# Shaping a minibinder against methylmalonyl-CoA mutase

An aspartate stands out among the alanines and glycine of one helical face of the target, the large subunit of methylmalonyl-CoA mutase from Bacillota. The sequence used here may represent a single domain of that protein.

Target sequence: MNKKIKVLMCCLGPETHNRGIIVVSTILKEEGMEVVYLGNTTAEDALKAATEEDVQVIGVSSLSGAHLRTGKHLIELAKQKGLDKSIAFIIGGVIPPKDIKALKDMGFFDVCVSGTRREELIAAVKGAAADVIAYDSKWF

Starting binder, 63 residues: SFKDFSEESFIAVLNLYAEFGQGEITFEEFLEKAKELGWTDEDLKEYFKDKGSIRFEEYLKRQ

Folding the sequences together gives this model.
């Protein structure tokens, strides 16, 4: 009945600063979630790994400023593969406030900007999982 | 409008939604508890639409 939330944590493209994604991964593990840590990867490889590992949430860390381009590619590829209703997406890192609405409009469940509190992060990931976990089961 | 709610209220609603997703409460119980926090069904619909939810309206329609 209680399905353990599994989260894939990645960066789309080359990122040289990975301390934030490691901290986030640690927080999620402490909350009882399983974390698949990929680090720098491609949208295609992230979706492949998420499918193979039965992941509910993909969390993207972006510090390079390419978040709109790489985020759009990830979401569009997920839709193309028929995964957009089986996997929820969260993005965070250095995200200008003006880009938050565009990212949500693409299909990111939440945007976790710099300074997001631990409680906010946990709620966002659990909420994202809720959006896709109930897809496979009755309404409880 | 949901835009007048505090950050603590947003966190509370997301935690309630998570409880529903974990099977701890039903969706009807989620709606009831959110209403006790001051969130109407219309507030919730707008908030989850803004948030990029893919399933919230489907759950709501089945009520």
């Amino acid at each position: 009945m209680n399905k353990k939330i599994k989260v894939l944590m990645c960066c789309l493209g080359p990122e040289t600063h990975n301390r934030g994604i490691i901290v986030v991964s640690t927080i999620l593990k402490e909350e009882g979630m399983e974390v698949v840590y990929l680090g720098n990867t491609t949208a295609e490889d992230a979706l492949k790994a998420a499918t193979e590992e039965d992941v509910q949430v993909i969390g993207v860390s972006s510090l390079s400023g390419a978040h709109l381009r790489t985020g759009k590619h990830l979401i569009e590829l997920a839709k193309q593969k028929g995964l957009d209703k089986s996997i929820a997406f969260i993005i965070g890192g250095v995200i200008p406030p003006k880009d938050i609405k565009a990212l949500k409009d693409m299909g990111f469940f939440d945007v976790c900007v710099s300074g997001t509190r631990r409680e906010e992060l946990i709620a966002a990931v659990k909420g994202a999982a809720a959006d896709v976990i109930a897809y496979d089961s009755k309404w409880f | 409008s949901f835009k007048d709610f505090s950050e603590e209220s947003f966190i509370a609603v997301l935690n309630l939604y998570a409880e529903f997703g974990q099977g701890e409460i039903t969706f009807e119980e989620f709606l009831e508890k959110a209403k006790e926090l001051g969130w109407t069904d219309e507030d919730l619909k707008e908030y989850f639409k803004d948030k990029g939810s893919i399933r919230f309206e489907e759950y709501l329609k089945r009520q």

All structures and effects described here are computational, with each verdict drawn from a predicted interface and none from an experiment. Every mutant is made from the best design so far, the incumbent, and compared with it.

At the start, helix 1 of the binder lies along the target helix bearing that aspartate, D131. Binder helix 3 and the following loop meet target K104, F109 and D110, while helix 4 reaches target K85, A134 and Y135.

## Helix 1 and the acidic patch

The first mutant, I11R, is disfavored by the calculation. Binder I11 rests against target E120, whereas the arginine lies against E119, and the salt bridge between binder E8 and target R117 disappears. A positive charge looks attractive beside these glutamates, but it forms no salt bridge with either and may disturb the existing pair. The starting design remains the incumbent.

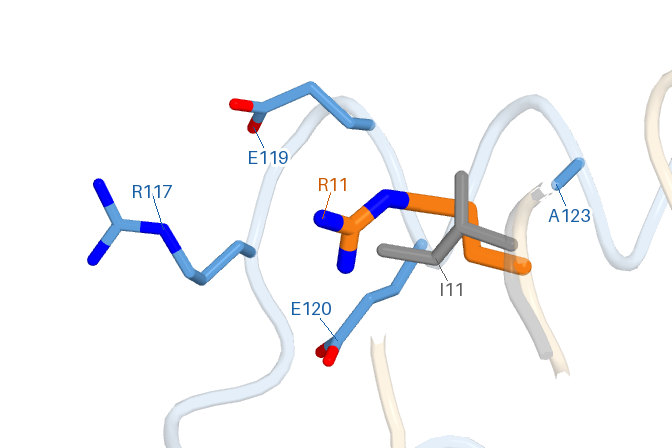
Binder mutation I11R, with the old side chain in gray, the new one in orange, and target R117, E119, E120 and A123 in blue. Each close-up shows one of several predicted models, with close polar atoms joined by dashes; the description keeps to bonds found in a majority of the models.

E7Q is predicted to bind more tightly and becomes the incumbent. Binder E7 holds a negative charge close to target E120. Glutamine has nearly the same shape but is neutral, and its amide hydrogen-bonds to E120 while packing against it. Turning a repulsion into an attraction probably explains the gain, which comes despite a lost contact between binder Y59 and target W139.

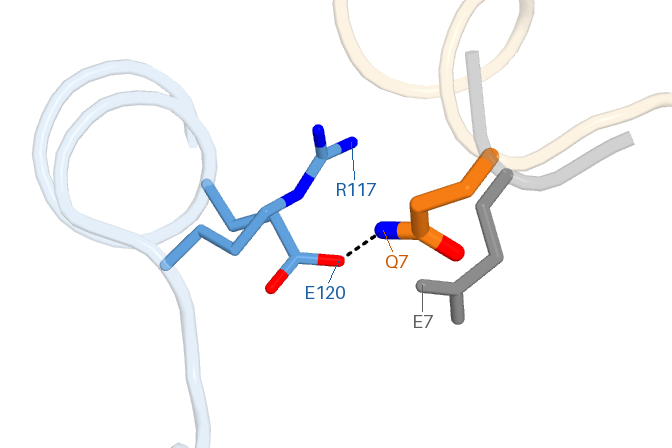
Binder mutation E7Q beside target R117 and E120.

## Helix 4 and the loop before it

With Q22I/E24I/R55E, the modelled interface deteriorates sharply, and the mutant is discarded. In the incumbent, binder Q22 and E24 only graze the target, mainly at its N-terminus, while R55 hydrogen-bonds to the backbone of target K85 and leans on D131. The mutant cannot be placed reliably on the target. Repulsion between E55 and target D131 is a plausible cause, but the three mutations are not tested separately.

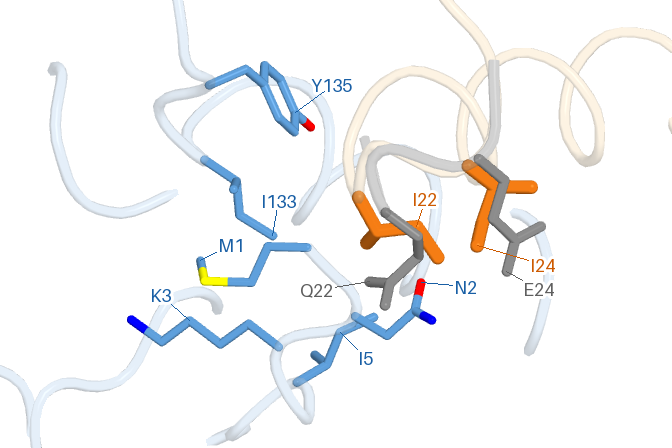
Q22I and E24I, with the mutant laid onto the incumbent's pose near target M1, N2, K3, I5 and I133.

Y59I leaves predicted binding about the same and is not adopted. The tyrosine hydrogen-bonds to the backbone of target A130 and touches Y135 and F140; isoleucine instead makes nonpolar contact with A134 and Y135. Nearby, binder R55 gains hydrogen bonds to the backbone of target D84 and I87, while binder I54 loses its backbone bond to target D131. The gains and losses appear to cancel.

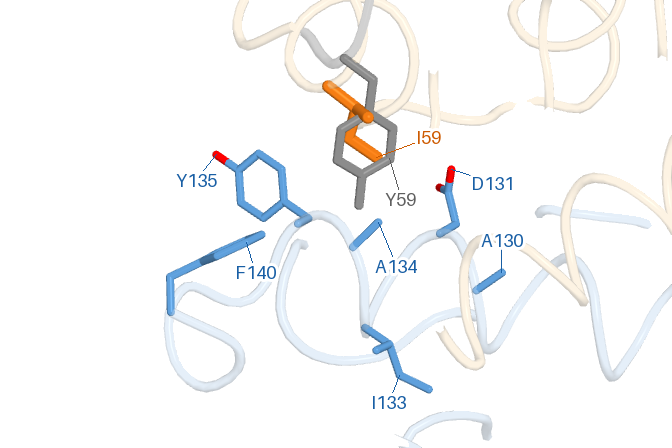
Binder mutation Y59I among target A130, A134, Y135 and F140.

S53K is expected to hurt, so the serine stays. Binder S53 sits against target F109 and hydrogen-bonds to D131. Lysine might seem a natural partner for the aspartate, yet it finds no lasting contact, and the backbone bond from binder I54 to D131 is also lost. The long side chain probably cannot use a partner that lies within a serine's reach.

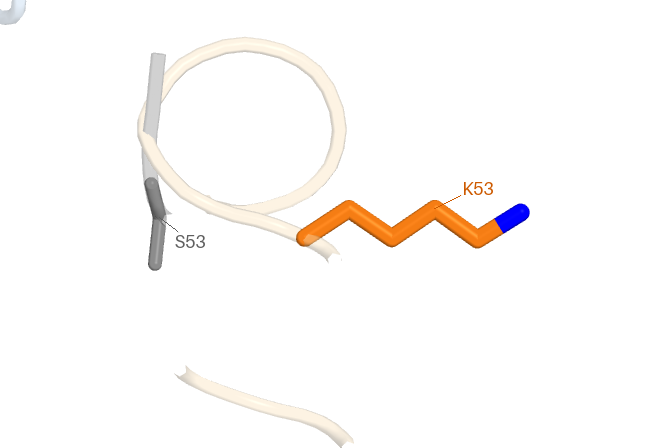
S53K, with the old binder laid onto the new pose and no target residue close enough to draw.

The calculation is indifferent to I54S, and the incumbent stands. Serine gives up the isoleucine's packing against target K85 and V132 but preserves the backbone hydrogen bond to D131. This suggests that the hydrophobic side chain contributes little here.

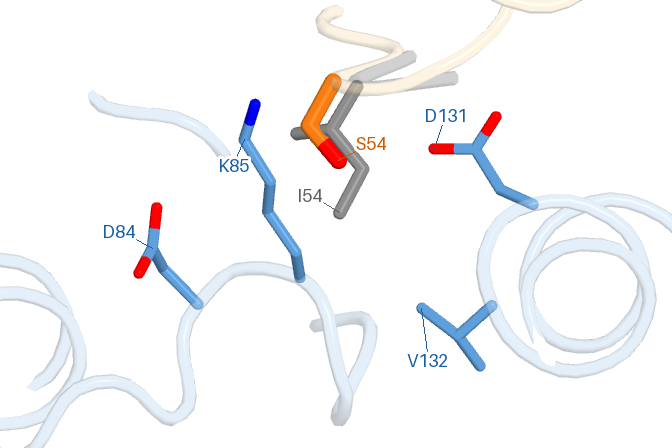
Binder mutation I54S near target D84, K85, D131 and V132.

## The far end of helix 1

With G21A, the modelled interface improves, and the mutation joins E7Q in the incumbent. Glycine scarcely reaches target A130 and I133, whereas the alanine methyl group settles against both. Binder I11 also gains contact with target A123, and binder F27 with target F140. Filling a small nonpolar gap is the likely benefit, perhaps aided by alanine's greater preference for a helix.

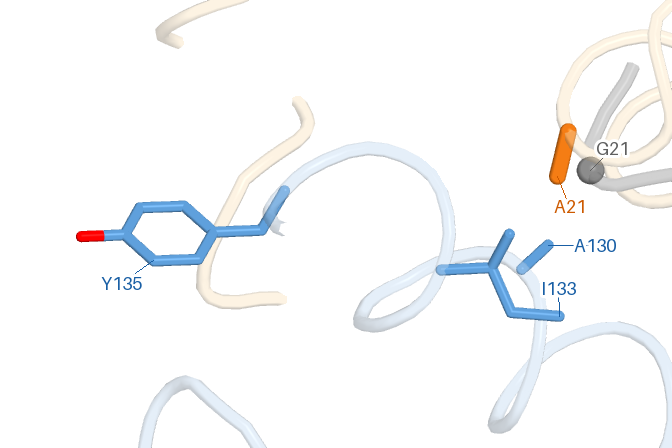
Binder mutation G21A facing target A130, I133 and Y135.

The neighboring mutation, F20Y, gives a much poorer predicted binder and is dropped. Binder F20 packs against target F140, but tyrosine only skims F140 and A134, and binder F27 loses F140 as well. New bonds from binder R55 to target D84 and D131 do not compensate. The added hydroxyl may be too bulky or too polar for these surroundings.

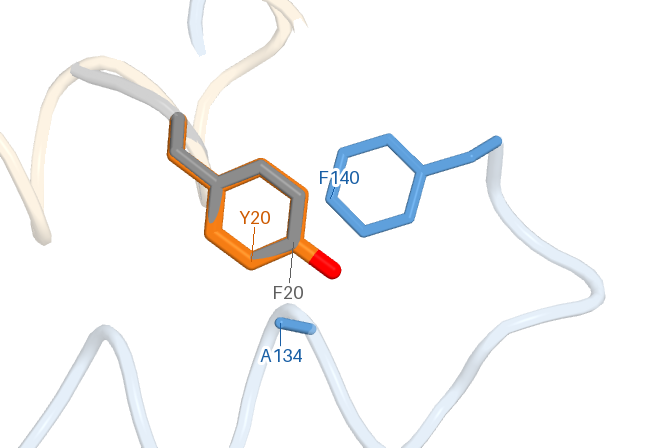
Binder mutation F20Y beside target A134 and F140.

## The flanks of the target helix

K51E is strongly disfavored by the calculation and is not kept. Binder K51 lies against target F109 and D110 and forms a salt bridge with D110, although it is also near the like charge of target K104. With glutamate, no dependable binding pose emerges. Reversing the charge presumably turns attraction to D110 into repulsion, outweighing any relief near K104.

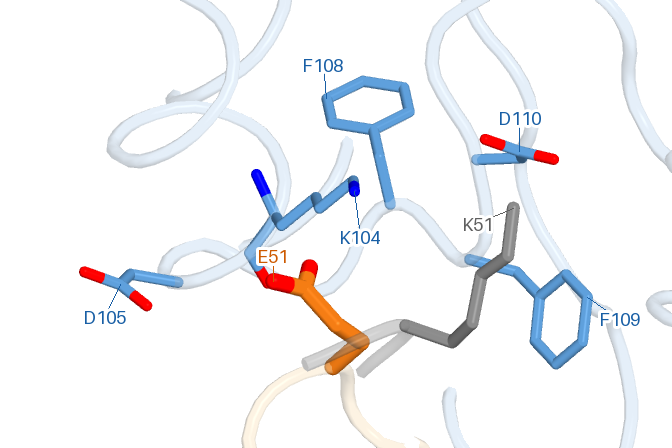
K51E, with the mutant laid onto the incumbent's pose near target K104, F109 and D110.

F10Q/Y59I/Q63N makes no appreciable difference to predicted binding, so the incumbent is unchanged. Binder position 10 has no stable contact before or after, and position 63 loses only a glancing touch on target F140. Position 59 trades F140 for target A134 and Y135. As with Y59I alone, binder R55 gains bonds to the target backbone while binder I54 loses its bond to target D131.

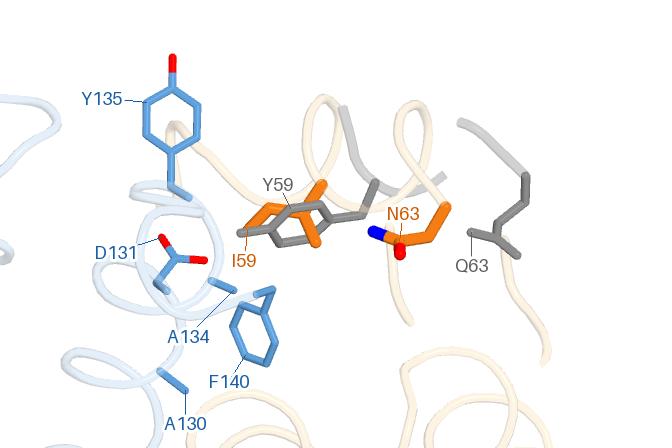
Binder mutations Y59I and Q63N near target A134, Y135 and F140.

A21W is predicted to bind far more weakly, and alanine is retained. The methyl group fits against target A130 and I133, but the tryptophan mutant has no convincing placement. Taken with G21A, this suggests a space with room for a methyl group and too little for an indole ring.

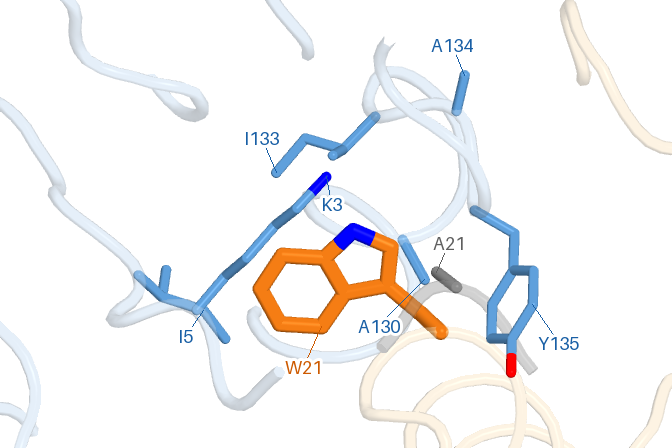
Binder mutation A21W among target K3, I5, A130, I133 and A134.

F10R/Q22L/Y59I comes out level with the incumbent in the calculation and does not replace it. Binder R10 finds no steady partner, and position 22 exchanges a faint contact with target I5 for one with I133. Binder I59 again meets target A134 and Y135, and R55 gains polar contacts, including a salt bridge with target D131. Possibly offsetting this, binder F20 and F27 leave target F140, and binder I54 loses its backbone bond to D131.

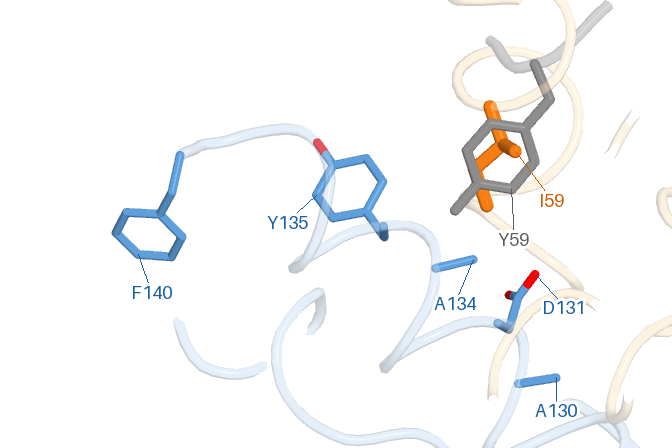
The Y59I mutation of F10R/Q22L/Y59I, with target D131, A134, Y135 and F140.

## The binder loop and its adjoining helices

R55P is expected to hurt severely and is rejected. Proline still touches target D131 and adds Y135, but it loses the arginine's packing and hydrogen bond at K85. Farther away, binder F20 and F27 lose target F140, and binder K51 no longer packs against target D110. Proline donates no hydrogen bonds and restricts the backbone, and either property could unsettle this junction with helix 4.

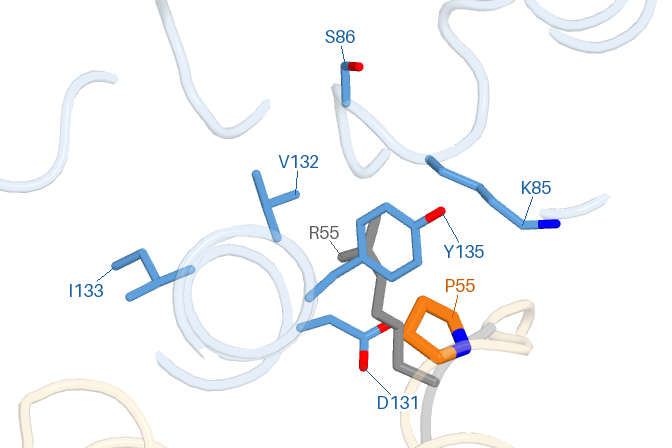
Binder mutation R55P beside target K85, D131, V132 and Y135.

D50F makes a far poorer predicted binder, so the aspartate remains. Binder D50 forms a salt bridge with target K104, whereas phenylalanine can only lie against the lysine. Binder F20 and F27 again lose target F140. Nonpolar contact seems an inadequate substitute for the charge pair.

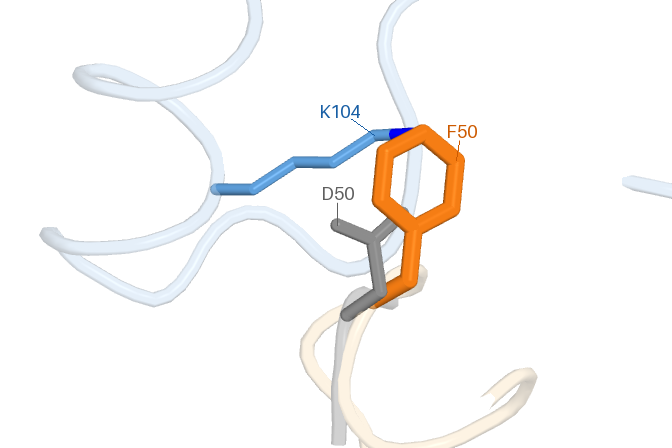
Binder mutation D50F beside target K104.

Q22L/I54S/Y59I is favored by the calculation, and all three mutations enter the incumbent. Binder L22 only brushes target K3, I5 and I133, and binder I59 rests on target A134 and Y135 as before. The loop, however, shifts: position 54 leaves target K85, and its serine touches F109 and hydrogen-bonds to D131. Binder S53 meets target G107, and binder G52 forms backbone-to-backbone hydrogen bonds with target F108 and F109.

This pairing may outweigh the lost contacts of binder L14 with target F109 and of binder F20 and F27 with target F140. Each mutation has already appeared in a mutant of unchanged standing, so the credit belongs to the combination.

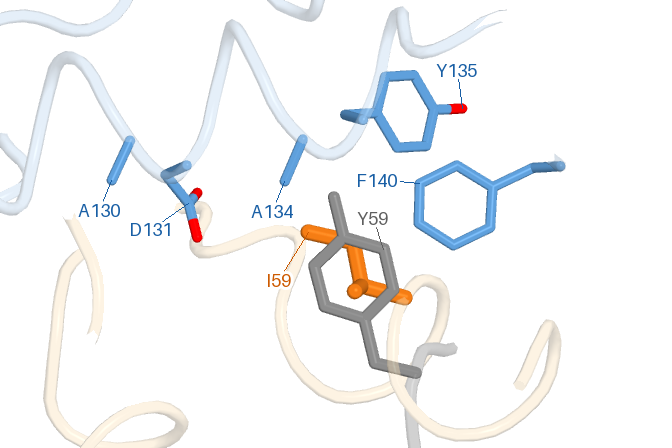
The Y59I mutation of Q22L/I54S/Y59I, with target D131, A134, Y135 and F140.

With G52E, the modelled interface deteriorates greatly, and glycine is kept. Glutamate touches target D105, but the backbone pairing of position 52 with F108 and F109 is gone. Binder K51 and S53 find new bonds to the target backbone, yet binder F48 loses target F109 and binder D50 loses its salt bridge with target K104. Glycine probably permits a close approach or a backbone conformation that glutamate cannot match.

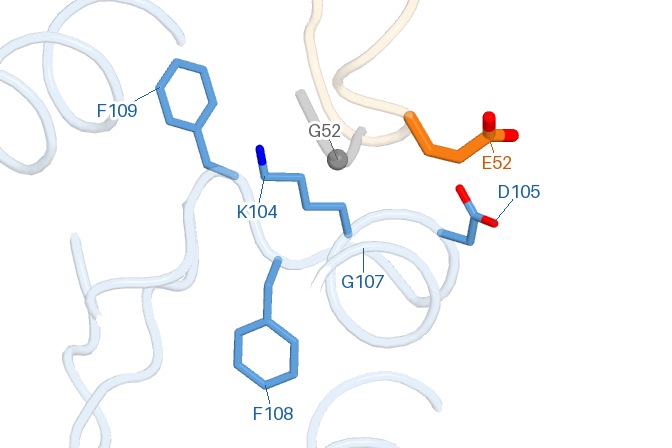
Binder mutation G52E near target K104, D105, G107, F108 and F109.

## The whole interface

The best design is E7Q/G21A/Q22L/I54S/Y59I. Its interface is modelled with confidence, and it is predicted to bind far more tightly than the starting design.

Final sequence: SFKDFSQESFIAVLNLYAEFALGEITFEEFLEKAKELGWTDEDLKEYFKDKGSSRFEEILKRQ

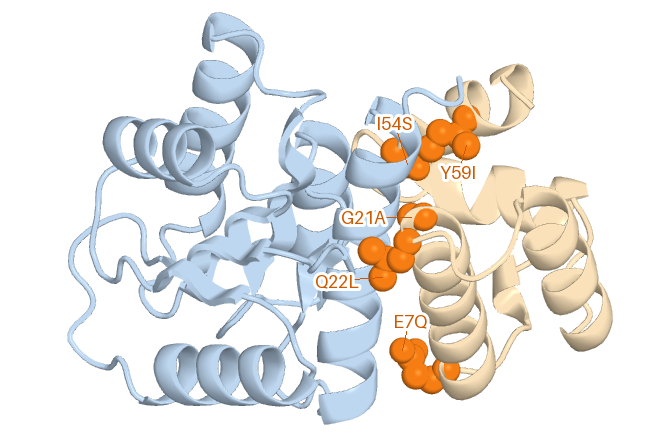
The final complex, with the target in pale blue, the binder in pale orange, and side chains that differ from the start as orange spheres.

Along binder helix 1, the predictions favor a neutral hydrogen-bond donor at position 7, opposite target E120, and an intact salt bridge from E8 to target R117. Binder I11, L14, Y17 and A18 cover the target helix. Phenylalanine is preferred to tyrosine at position 20, and a small alanine suits position 21, against target A130 and I133.

Around the loop, the predictions favor complementary charges, with binder D50 facing target K104 and binder K51 facing target D110. Glycine at 52 allows backbone pairing, and short serines fit at 53 and 54. In helix 4, binder R55 links target D131 to the backbone of target D84, K85 and I87, while binder I59 covers target A134 and Y135. L22, S54 and I59 show a predicted benefit only together.

The changes to avoid, on these predictions, are arginine at 11, a bulky ring at 21, loss of the charge pairs at 50 and 51, long charged side chains at 52 or 53, and proline at 55.